Scientist: The target is a DUF4031 domain-containing protein from Micrococcales: MTVYVDNAYIPAKVRSGSFVHDSRWCHMTADSTEELITFAVGLGLQPKYIQHRGTWKEHFDVTESKRRLAVTKGAVEVSYRDHVMAMAQRRTTDSGTKDKKSVEPQTPQ

The starting nanobody, numbered sequentially like the target, is: DVQLVESGGGVVQPGGSLRLSCVASGYTSRINVMGWYRQAPGKEREKVAHISSSGYTGYADSAKGRFTISRDESKNTVYLQMNSLRPEDTAAYYCRAKNIFRSDGYWGQGTLVTVSS

The two are predicted to dock like this:
């Protein structure tokens, strides 16, 4: 079970009323949807903010502060390049089978 | 297919140091994260430290400030330098390697560390 955060640091402006803040965003993923959502709730993120749920692109966007908190709680830091490559590899698997679960050894009939 | 072989375990006195090595062989090109786990008798296996292929490191609270994970890319080898060892560090230490999003990963067979007076 592993949660990942990358180093994308994508610039964005965030509005709060009449106030605009500069922020930088990274991606947070996990080995499964359930792990990702459970971990995100523990960071104070709402489940509804998950992006692309159930697909190879599934993630949360996290600010620098949430990223830092995630690392404190055991998330594994990875490079943006490695993260994107792993997602692309997950896409190839999903496109081929549409099966998101590892299959346990087959039960004999 | 990836094979992991640990070495460097042994018996040391409290306050001593050991350096564990984990040599990866086989098809290692897709390994994104390597790390060390340990299991003491009667306890669950726990993460000690990890290192990503881009060099990011992370440590369990029990290891911070005493243990250092590092890697030598040219030798497909990951090290765990353990300093200021305590009796509670006594455990079997396992190397793990995995791809991002693959929960199964690869495990070594372990190397025993005993810290006792």
């Amino acid at each position: 079970m592993t949660v990942y955060v990358d180093n994308a640091y994508i610039p964005a402006k965030v509005r709060s009323g009449s106030f605009v803040h500069d922020s930088r965003w990274c991606h947070m993923t996990a080995d499964s949807t359930e792990e990702l959502i459970t971990f995100a709730v523990g960071l104070g993120l709402q489940p509804k903010y998950i992006q692309h749920r159930g697909t190879w692109k599934e993630h949360f966007d996290v600010t620098e502060s949430k990223r830092r908190l995630a690392v404190t709680k055991g998330a594994v830091e990875v490079s943006y390049r490695d993260h994107v490559m792993a997602m692309a590899q997950r896409r190839t698997t999903d496109s081929g089978t549409k099966d998101k679960k590892s299959v346990e050894p087959q039960t004999p009939q | 297919d990836v094979q992991l072989v640990e070495s460097g375990g042994g018996v040391v006195q409290p306050g001593g140091s050991l350096r564990l090595s984990c040599v990866a062989s086989g098809y290692t090109s897709r390994i994104n994260v390597m790390g060390w786990y340990r299991q003491a008798p009667g306890k669950e296996r726990e993460k000690v430290a990890h290192i990503s292929s881009s060099g990011y490191t992370g440590y369990a609270d029990s290891a911070k400030g005493r243990f250092t994970i590092s890697r030598d890319e040219s030798k497909n080898t990951v090290y765990l330098q353990m300093n200021s060892l305590r009796p509670e560090d006594t455990a079997a230490y396992y190397c793990r390697a995995k791809n991002i999003f693959r929960s199964d990963g690869y495990w070594g067979q372990g190397t025993l560390v005993t810290v006792s007076s």

Colleague: All structures and binding outcomes here are computed predictions, not measurements.

Scientist: Would the binder substitutions Tyr56→Ile and Ile100→Leu hurt its predicted grip on the target?

Colleague: Yes, predicted binding weakens greatly. Tyr56, in CDR2, hydrogen-bonds to target Asn7 and lies against Glu77 and Val78. Isoleucine has no hydroxyl and loses Asn7, though it reaches Ser79. In CDR3, leucine keeps Ile100's partners, target Tyr4, Val78, Asp82 and Ala86. The binder shifts, gaining CDR2 hydrogen bonds while its Phe101 leaves target Ala30. Neither substitution can be blamed alone.

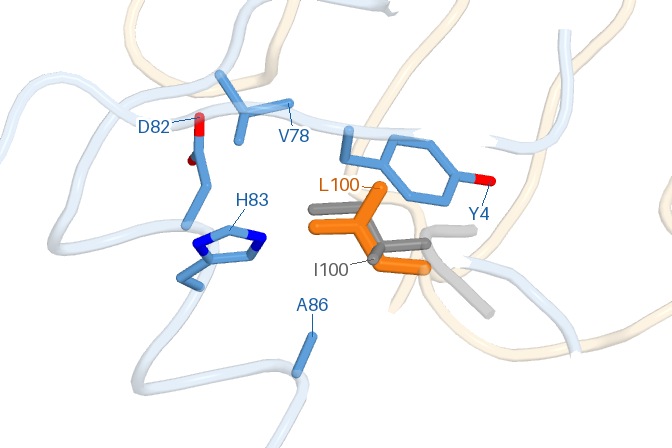
Ile100→Leu beside target Tyr4, Val78, Asp82 and Ala86, with the old side chain gray, the new one orange and target residues blue. Here and below, any dashes link polar atoms that lie close in one sampled model; the discussion ignores those that don't recur across predictions.

Scientist: Does Ser52→Ala reduce predicted binding?

Colleague: No, it holds about level. This CDR2 residue only grazes target Glu77 as either serine or alanine, so the hydroxyl seems to do little in this pose. The starting design remains the incumbent.

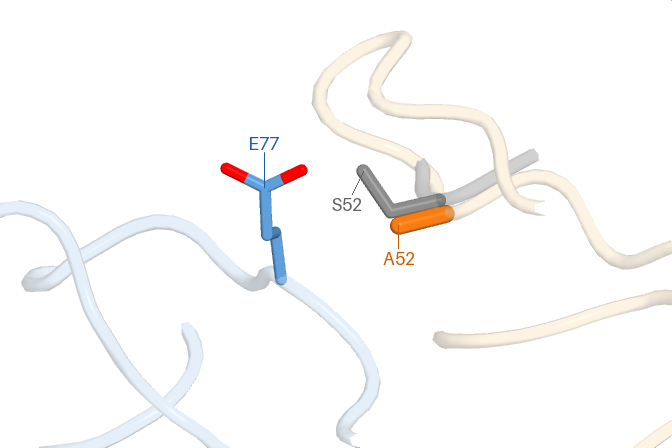
Ser52→Ala near target Glu77.

Scientist: Would the Tyr56→Lys mutant be expected to bind more weakly than the incumbent, or more strongly?

Colleague: Far more weakly, most likely. No reliable pose emerges, so there are no new contacts to read. Lysine might seem a match for target Glu77, but a flexible, charged chain may be a poor replacement for a ring that also covers Val78.

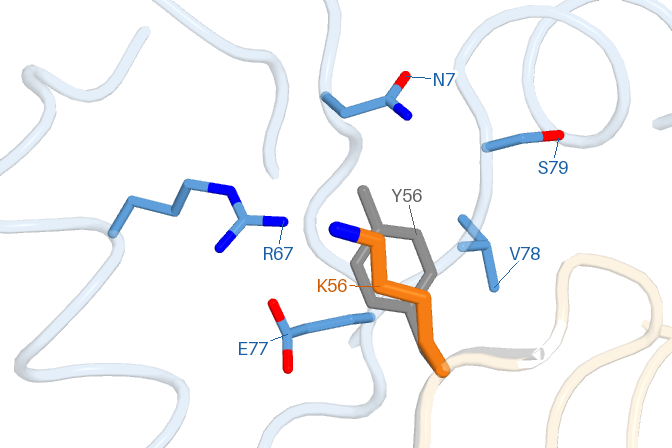
Tyr56→Lys laid onto the earlier design's pose, near target Asn7, Arg67, Glu77 and Val78.

Scientist: Would Ser54→Gln with Tyr56→His loosen the modelled hold?

Colleague: Yes, severely, and the binder cannot be placed with confidence. Ser54, in CDR2, sits at the fringe of target Val78, Ser79 and Asp82, where glutamine may be too long. Histidine keeps a ring at 56 but is smaller and more polar than tyrosine. Either could be responsible.

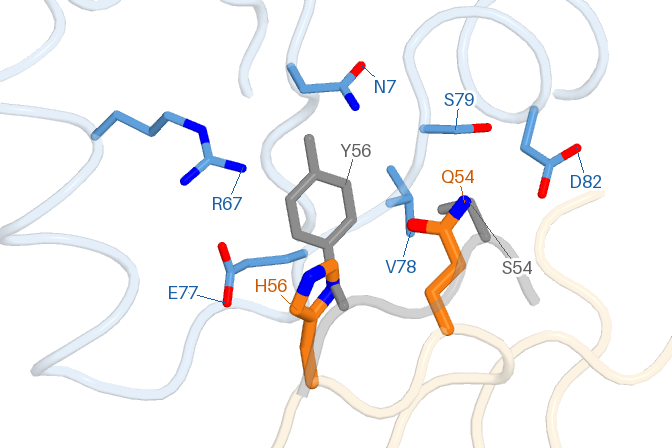
Tyr56→His and Ser54→Gln near target Asn7, Glu77, Val78, Ser79 and Asp82.

Scientist: Do Arg30→Tyr and Ser54→Ile lower predicted affinity?

Colleague: Yes, by a lot, again with no dependable pose. Arg30, in CDR1, rests against Gln89 on a target helix, and tyrosine changes both its shape and charge. Isoleucine puts a branched hydrocarbon where serine sat near polar target Ser79 and Asp82. That could crowd the site, but the two effects can't be separated.

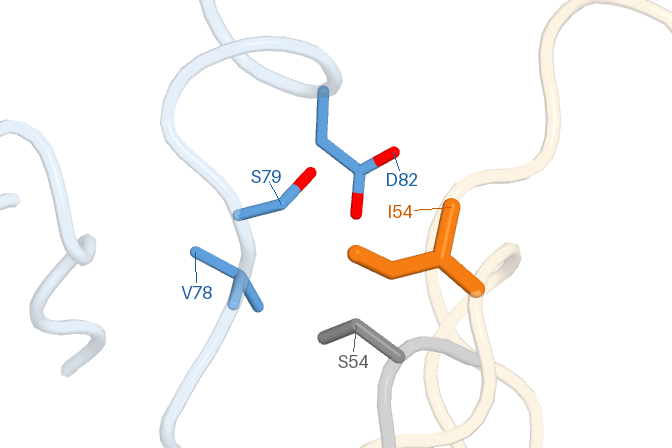
Ser54→Ile near target Val78, Ser79 and Asp82.

Scientist: With His50→Met and Tyr56→Glu, is predicted binding weaker or stronger?

Colleague: Much weaker, in all likelihood. In the incumbent, CDR2's His50 leans on target Val76. Methionine gives up its ring and polar nitrogens, while glutamate brings a negative charge toward target Glu77. Repulsion is plausible, though the mutant's placement is too uncertain to show it.

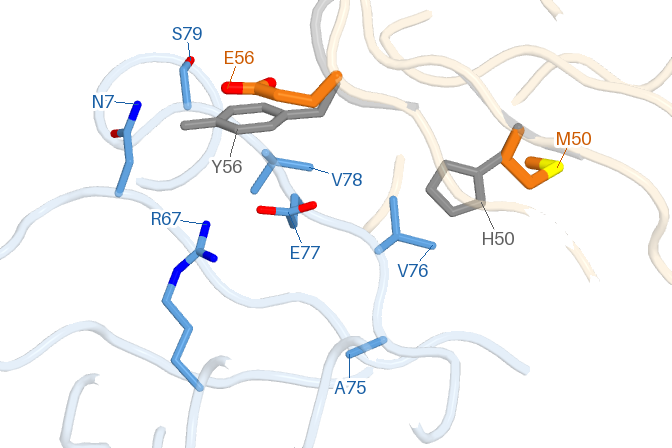
Tyr56→Glu and His50→Met laid onto the earlier design's pose, near target Asn7, Val76, Glu77 and Val78.

Scientist: Would Ser53→Ala with Tyr56→Glu hurt the computed grip?

Colleague: Yes, it is predicted to weaken. Alanine cannot make the hydrogen bond from CDR2's Ser53 to target Asp82. Glu56 keeps the bond to target Asn7 but sits near the like-charged Glu77. As the pose moves, binder Lys47 and His50 gain bonds to the target backbone, but Lys98 loses its bond to Tyr4, and Ile100 leaves Val78 and Asp82. Keeping the Asn7 bond is apparently not enough.

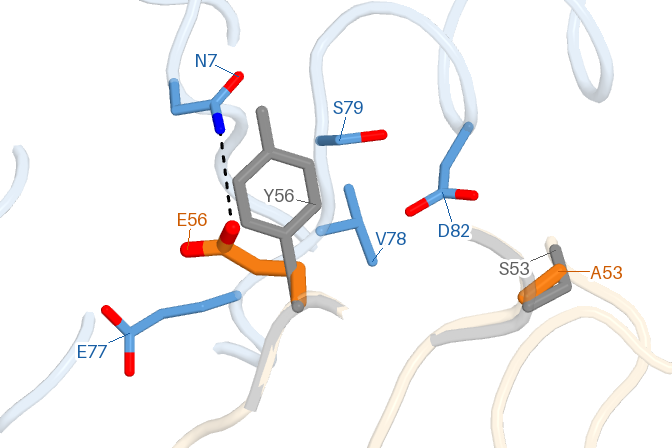
Tyr56→Glu and Ser53→Ala near target Asn7, Glu77 and Asp82, with the old binder laid onto the new pose.

Scientist: Do Tyr56→Val and Ile100→Met reduce modelled binding?

Colleague: No, they increase it, and this mutant becomes the incumbent. Valine gives up target Asn7 and nestles against Glu77, Val78 and Ser79. Methionine keeps target Tyr4, Val78 and Ala86 but leaves Asp82. In the shifted pose, binder His50 bonds to Glu77's backbone, and Ser52 meets Val78 and bonds to Asp82, while Lys98 loses its bond to Tyr4.

The Ile56 and Leu100 pair makes very similar contacts, so these don't explain the difference. Compact valine and flexible methionine may simply fit better together.

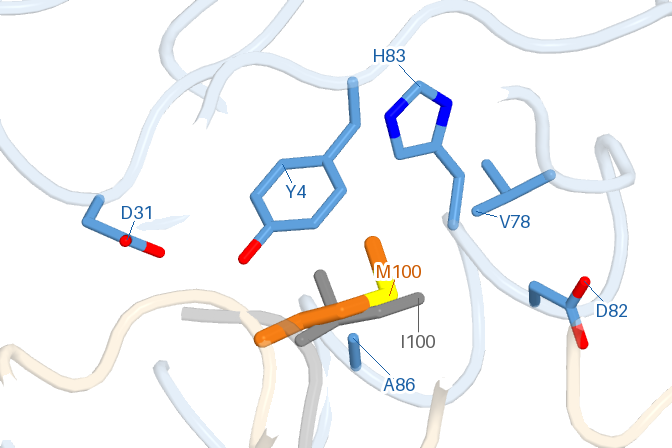
Ile100→Met among target Tyr4, Val78, Asp82 and Ala86.

Scientist: Should His50→Arg with Met100→Trp bind more weakly than this incumbent, or more strongly?

Colleague: Far more weakly, by prediction, with no trustworthy pose. His50 now lies against target Val76 and Glu77 and bonds to the latter's backbone, a geometry the longer arginine may not reproduce. Tryptophan's rigid double ring may overfill Met100's place between target Tyr4, Val78 and Ala86.

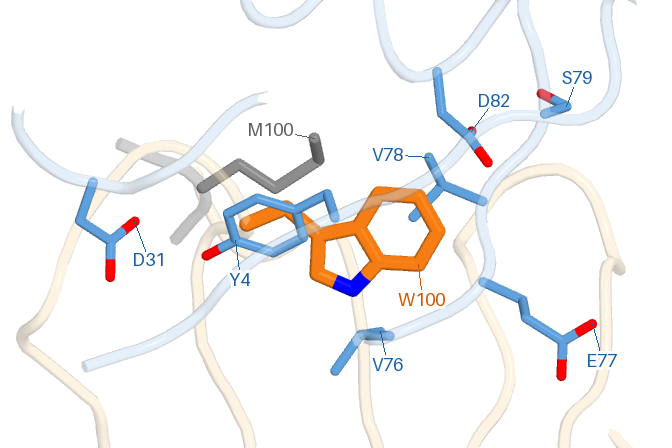
Met100→Trp laid onto the earlier design's pose, near target Tyr4, Val78 and Asp82.

Scientist: Would Thr57→Ala and Phe101→Lys damage the predicted grip?

Colleague: Yes, badly. Thr57, in CDR2, only brushes target Glu77, and alanine makes no lasting contact. CDR3's Phe101 sits among target Tyr4, Thr29, Ala30, Ala86, Met87 and Arg90, with a backbone hydrogen bond to Asp31. Lysine retains only Arg90, and the binder shifts. Losing the ring from that largely nonpolar pocket is the likelier cause, though it isn't tested alone.

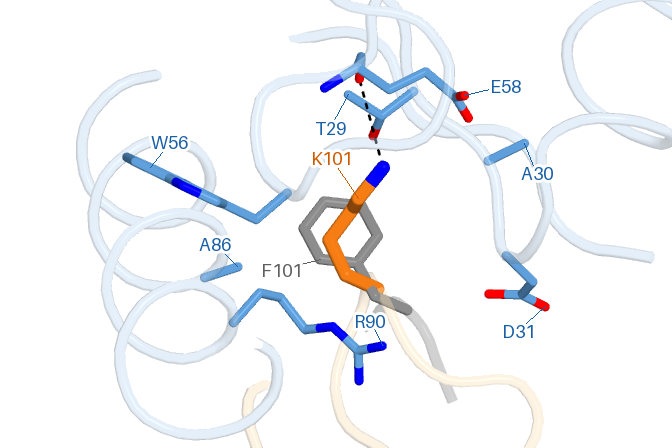
Phe101→Lys near target Thr29, Ala30, Asp31, Ala86 and Arg90.

Scientist: Does Asn99→Arg cut predicted binding?

Colleague: No, it raises it, and Arg99 is carried forward. The contacts offer no explanation: in CDR3, asparagine skims target Tyr4 and Asp31, and arginine skims only Tyr4. An effect on loop shape or a longer-range attraction to acidic residues is conceivable.

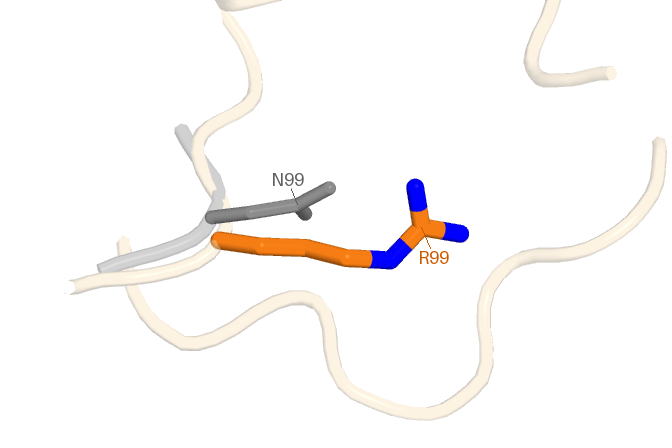
Asn99→Arg, with no target residue close enough to be drawn.

Scientist: Is a mutant with Val33→Ile and Ser52→Ala expected to bind more weakly or more strongly?

Colleague: More strongly, most likely, so both join the incumbent. In CDR1, Val33 rests on target Val76, whereas isoleucine lightly touches Tyr4, Val76 and Val78. Ala52 stays against target Val78 but gives up serine's hydrogen bond to Asp82. Binder Ser53 also loses its bond to Asp82, and Lys47 its bond to Gly74's backbone.

A better nonpolar fit may outweigh those losses. Ser52→Ala was neutral alone, but in a different pose, so Ile33 can't take sole credit.

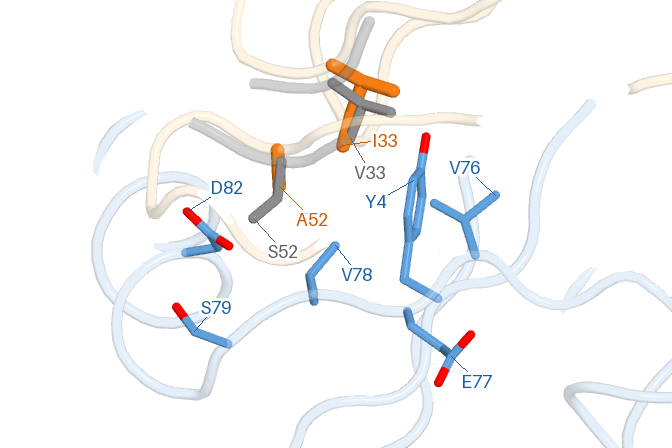
Ser52→Ala and Val33→Ile near target Tyr4, Val76, Val78 and Asp82.

Scientist: Would Val56→Leu with Phe101→Met weaken the modelled hold?

Colleague: Yes, sharply, although the contacts hardly show why. Leucine keeps target Glu77, Val78 and Ser79. Methionine keeps all of Phe101's partners and adds a backbone bond to target Arg90. The pose does shift, bringing binder Arg102 near that same positively charged arginine. Touching the same residues may not mean filling the space as well as a flat ring or a compact valine does.

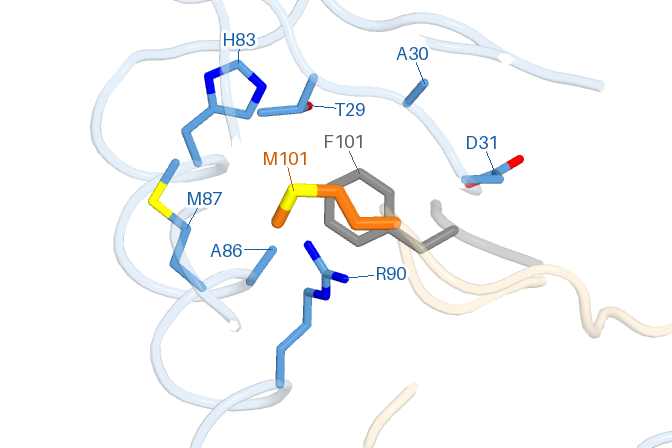
Phe101→Met among target Thr29, Ala30, Ala86, Met87 and Arg90.

Scientist: Does Met100→Trp on its own reduce predicted binding?

Colleague: Yes, steeply. Tryptophan keeps target Tyr4, Val78 and Ala86 and adds Asp82, and in the altered pose binder Arg96 and Phe101 gain bonds to Thr2 and Tyr4. But binder Ser54 loses its bond to target Ser79 and its backbone bond to Asp82, and Val56 leaves Glu77. The bulky ring appears to lever CDR2 out of position.

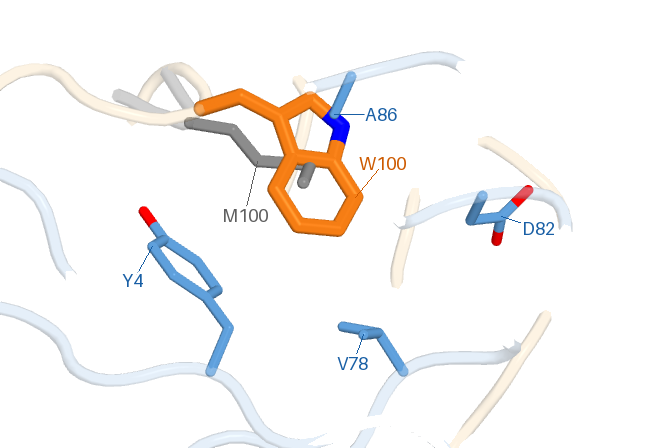
Met100→Trp near target Tyr4, Val78, Asp82 and Ala86, with the old binder laid onto the new pose.

Scientist: Would Ala52→Gln with Ser54→Asn give weaker or stronger predicted binding?

Colleague: Most likely far weaker. Glutamine trades target Val78 for Val76 and a bond to Glu77's backbone. Ser54 bonds to target Ser79 and Asp82, whereas asparagine holds no stable contact. The binder moves, and although its Lys47 and Phe101 gain contacts, His50 and Val56 both lose target Glu77. This stretch of CDR2 seems to need small side chains to sit close.

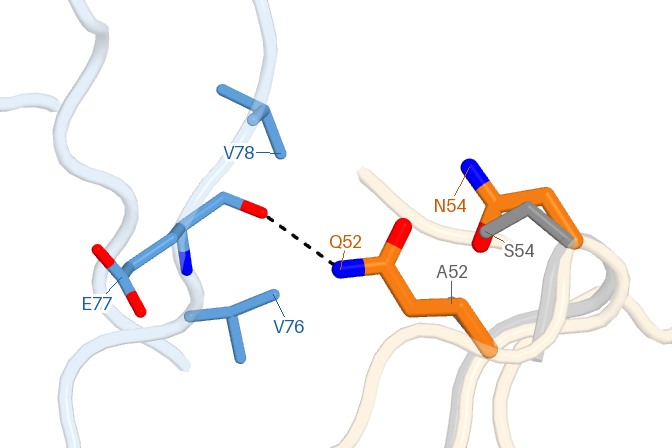
Ala52→Gln and Ser54→Asn near target Val76, Glu77 and Val78, with the old binder laid onto the new pose.

Scientist: Would Lys98→Phe and Phe101→Arg hurt the predicted grip?

Colleague: Yes, the prediction is weaker. Phenylalanine at 98, in CDR3, lies against target Thr2 and Tyr4 but forfeits lysine's salt bridge to Asp31. In a shifted pose, Arg101 makes backbone bonds to target Asp31 and Arg90 and reaches the backbone of the target's Trp56. However, it loses the ring's packing and puts positive charge beside Arg90. Both substitutions plausibly contribute.

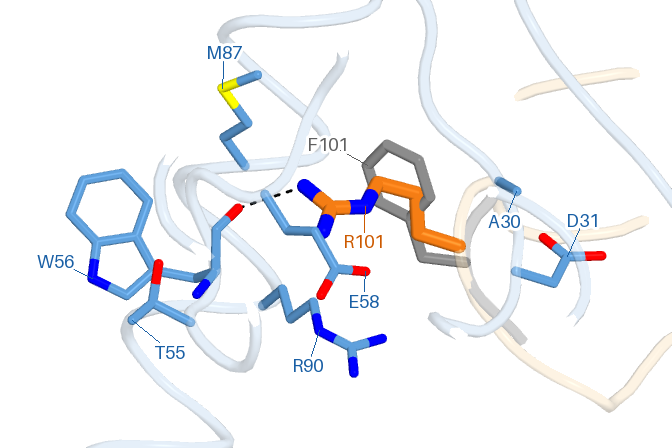
Phe101→Arg near target Ala30, Asp31, Trp56, Met87 and Arg90.

Scientist: Which design comes out best overall?

Colleague: The one carrying Val33→Ile, Ser52→Ala, Tyr56→Val, Asn99→Arg and Ile100→Met. It is predicted to bind far better than the start, with a confidently modelled interface: DVQLVESGGGVVQPGGSLRLSCVASGYTSRINIMGWYRQAPGKEREKVAHIASSGVTGYADSAKGRFTISRDESKNTVYLQMNSLRPEDTAAYYCRAKRMFRSDGYWGQGTLVTVSS

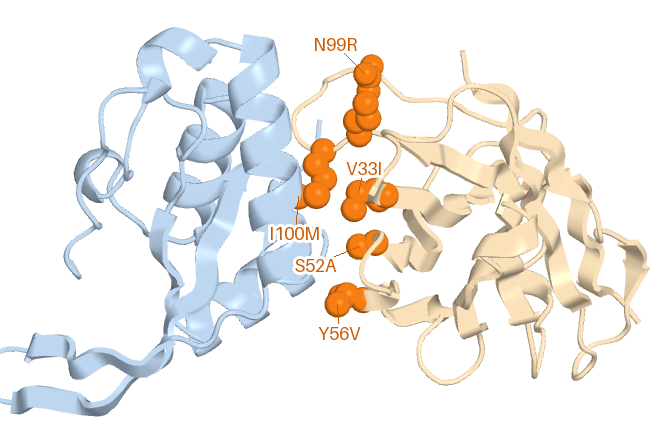
The whole final complex, with the target pale blue, the binder pale orange and side chains that differ from the start as orange spheres.

Scientist: So what does this target want from a binder?

Colleague: In CDR3, the predictions favor an aromatic Phe101 in the pocket between the target's strands and helix, and a flexible, nonpolar Met100 against Tyr4, Val78 and Ala86. Target Asp31 takes a salt bridge from Lys98 and backbone bonds from Phe101 and Arg102. Arginine is favored at binder position 99 for unclear reasons.

Along the target loop from Val76 to Ser79, they favor a close-fitting CDR2: His50 bonding to Glu77's backbone, small nonpolar Ala52 and Val56, and Ser54 bonding to Ser79 and Asp82. CDR1's Ile33 lies lightly alongside.

They disfavor tryptophan at 100 and lysine at 56, each tested alone. On evidence from paired substitutions, they also disfavor glutamate at 56, larger residues at 52 and 54, and replacing His50 or Phe101. Throughout, a snug fit seems to matter more than additional hydrogen bonds.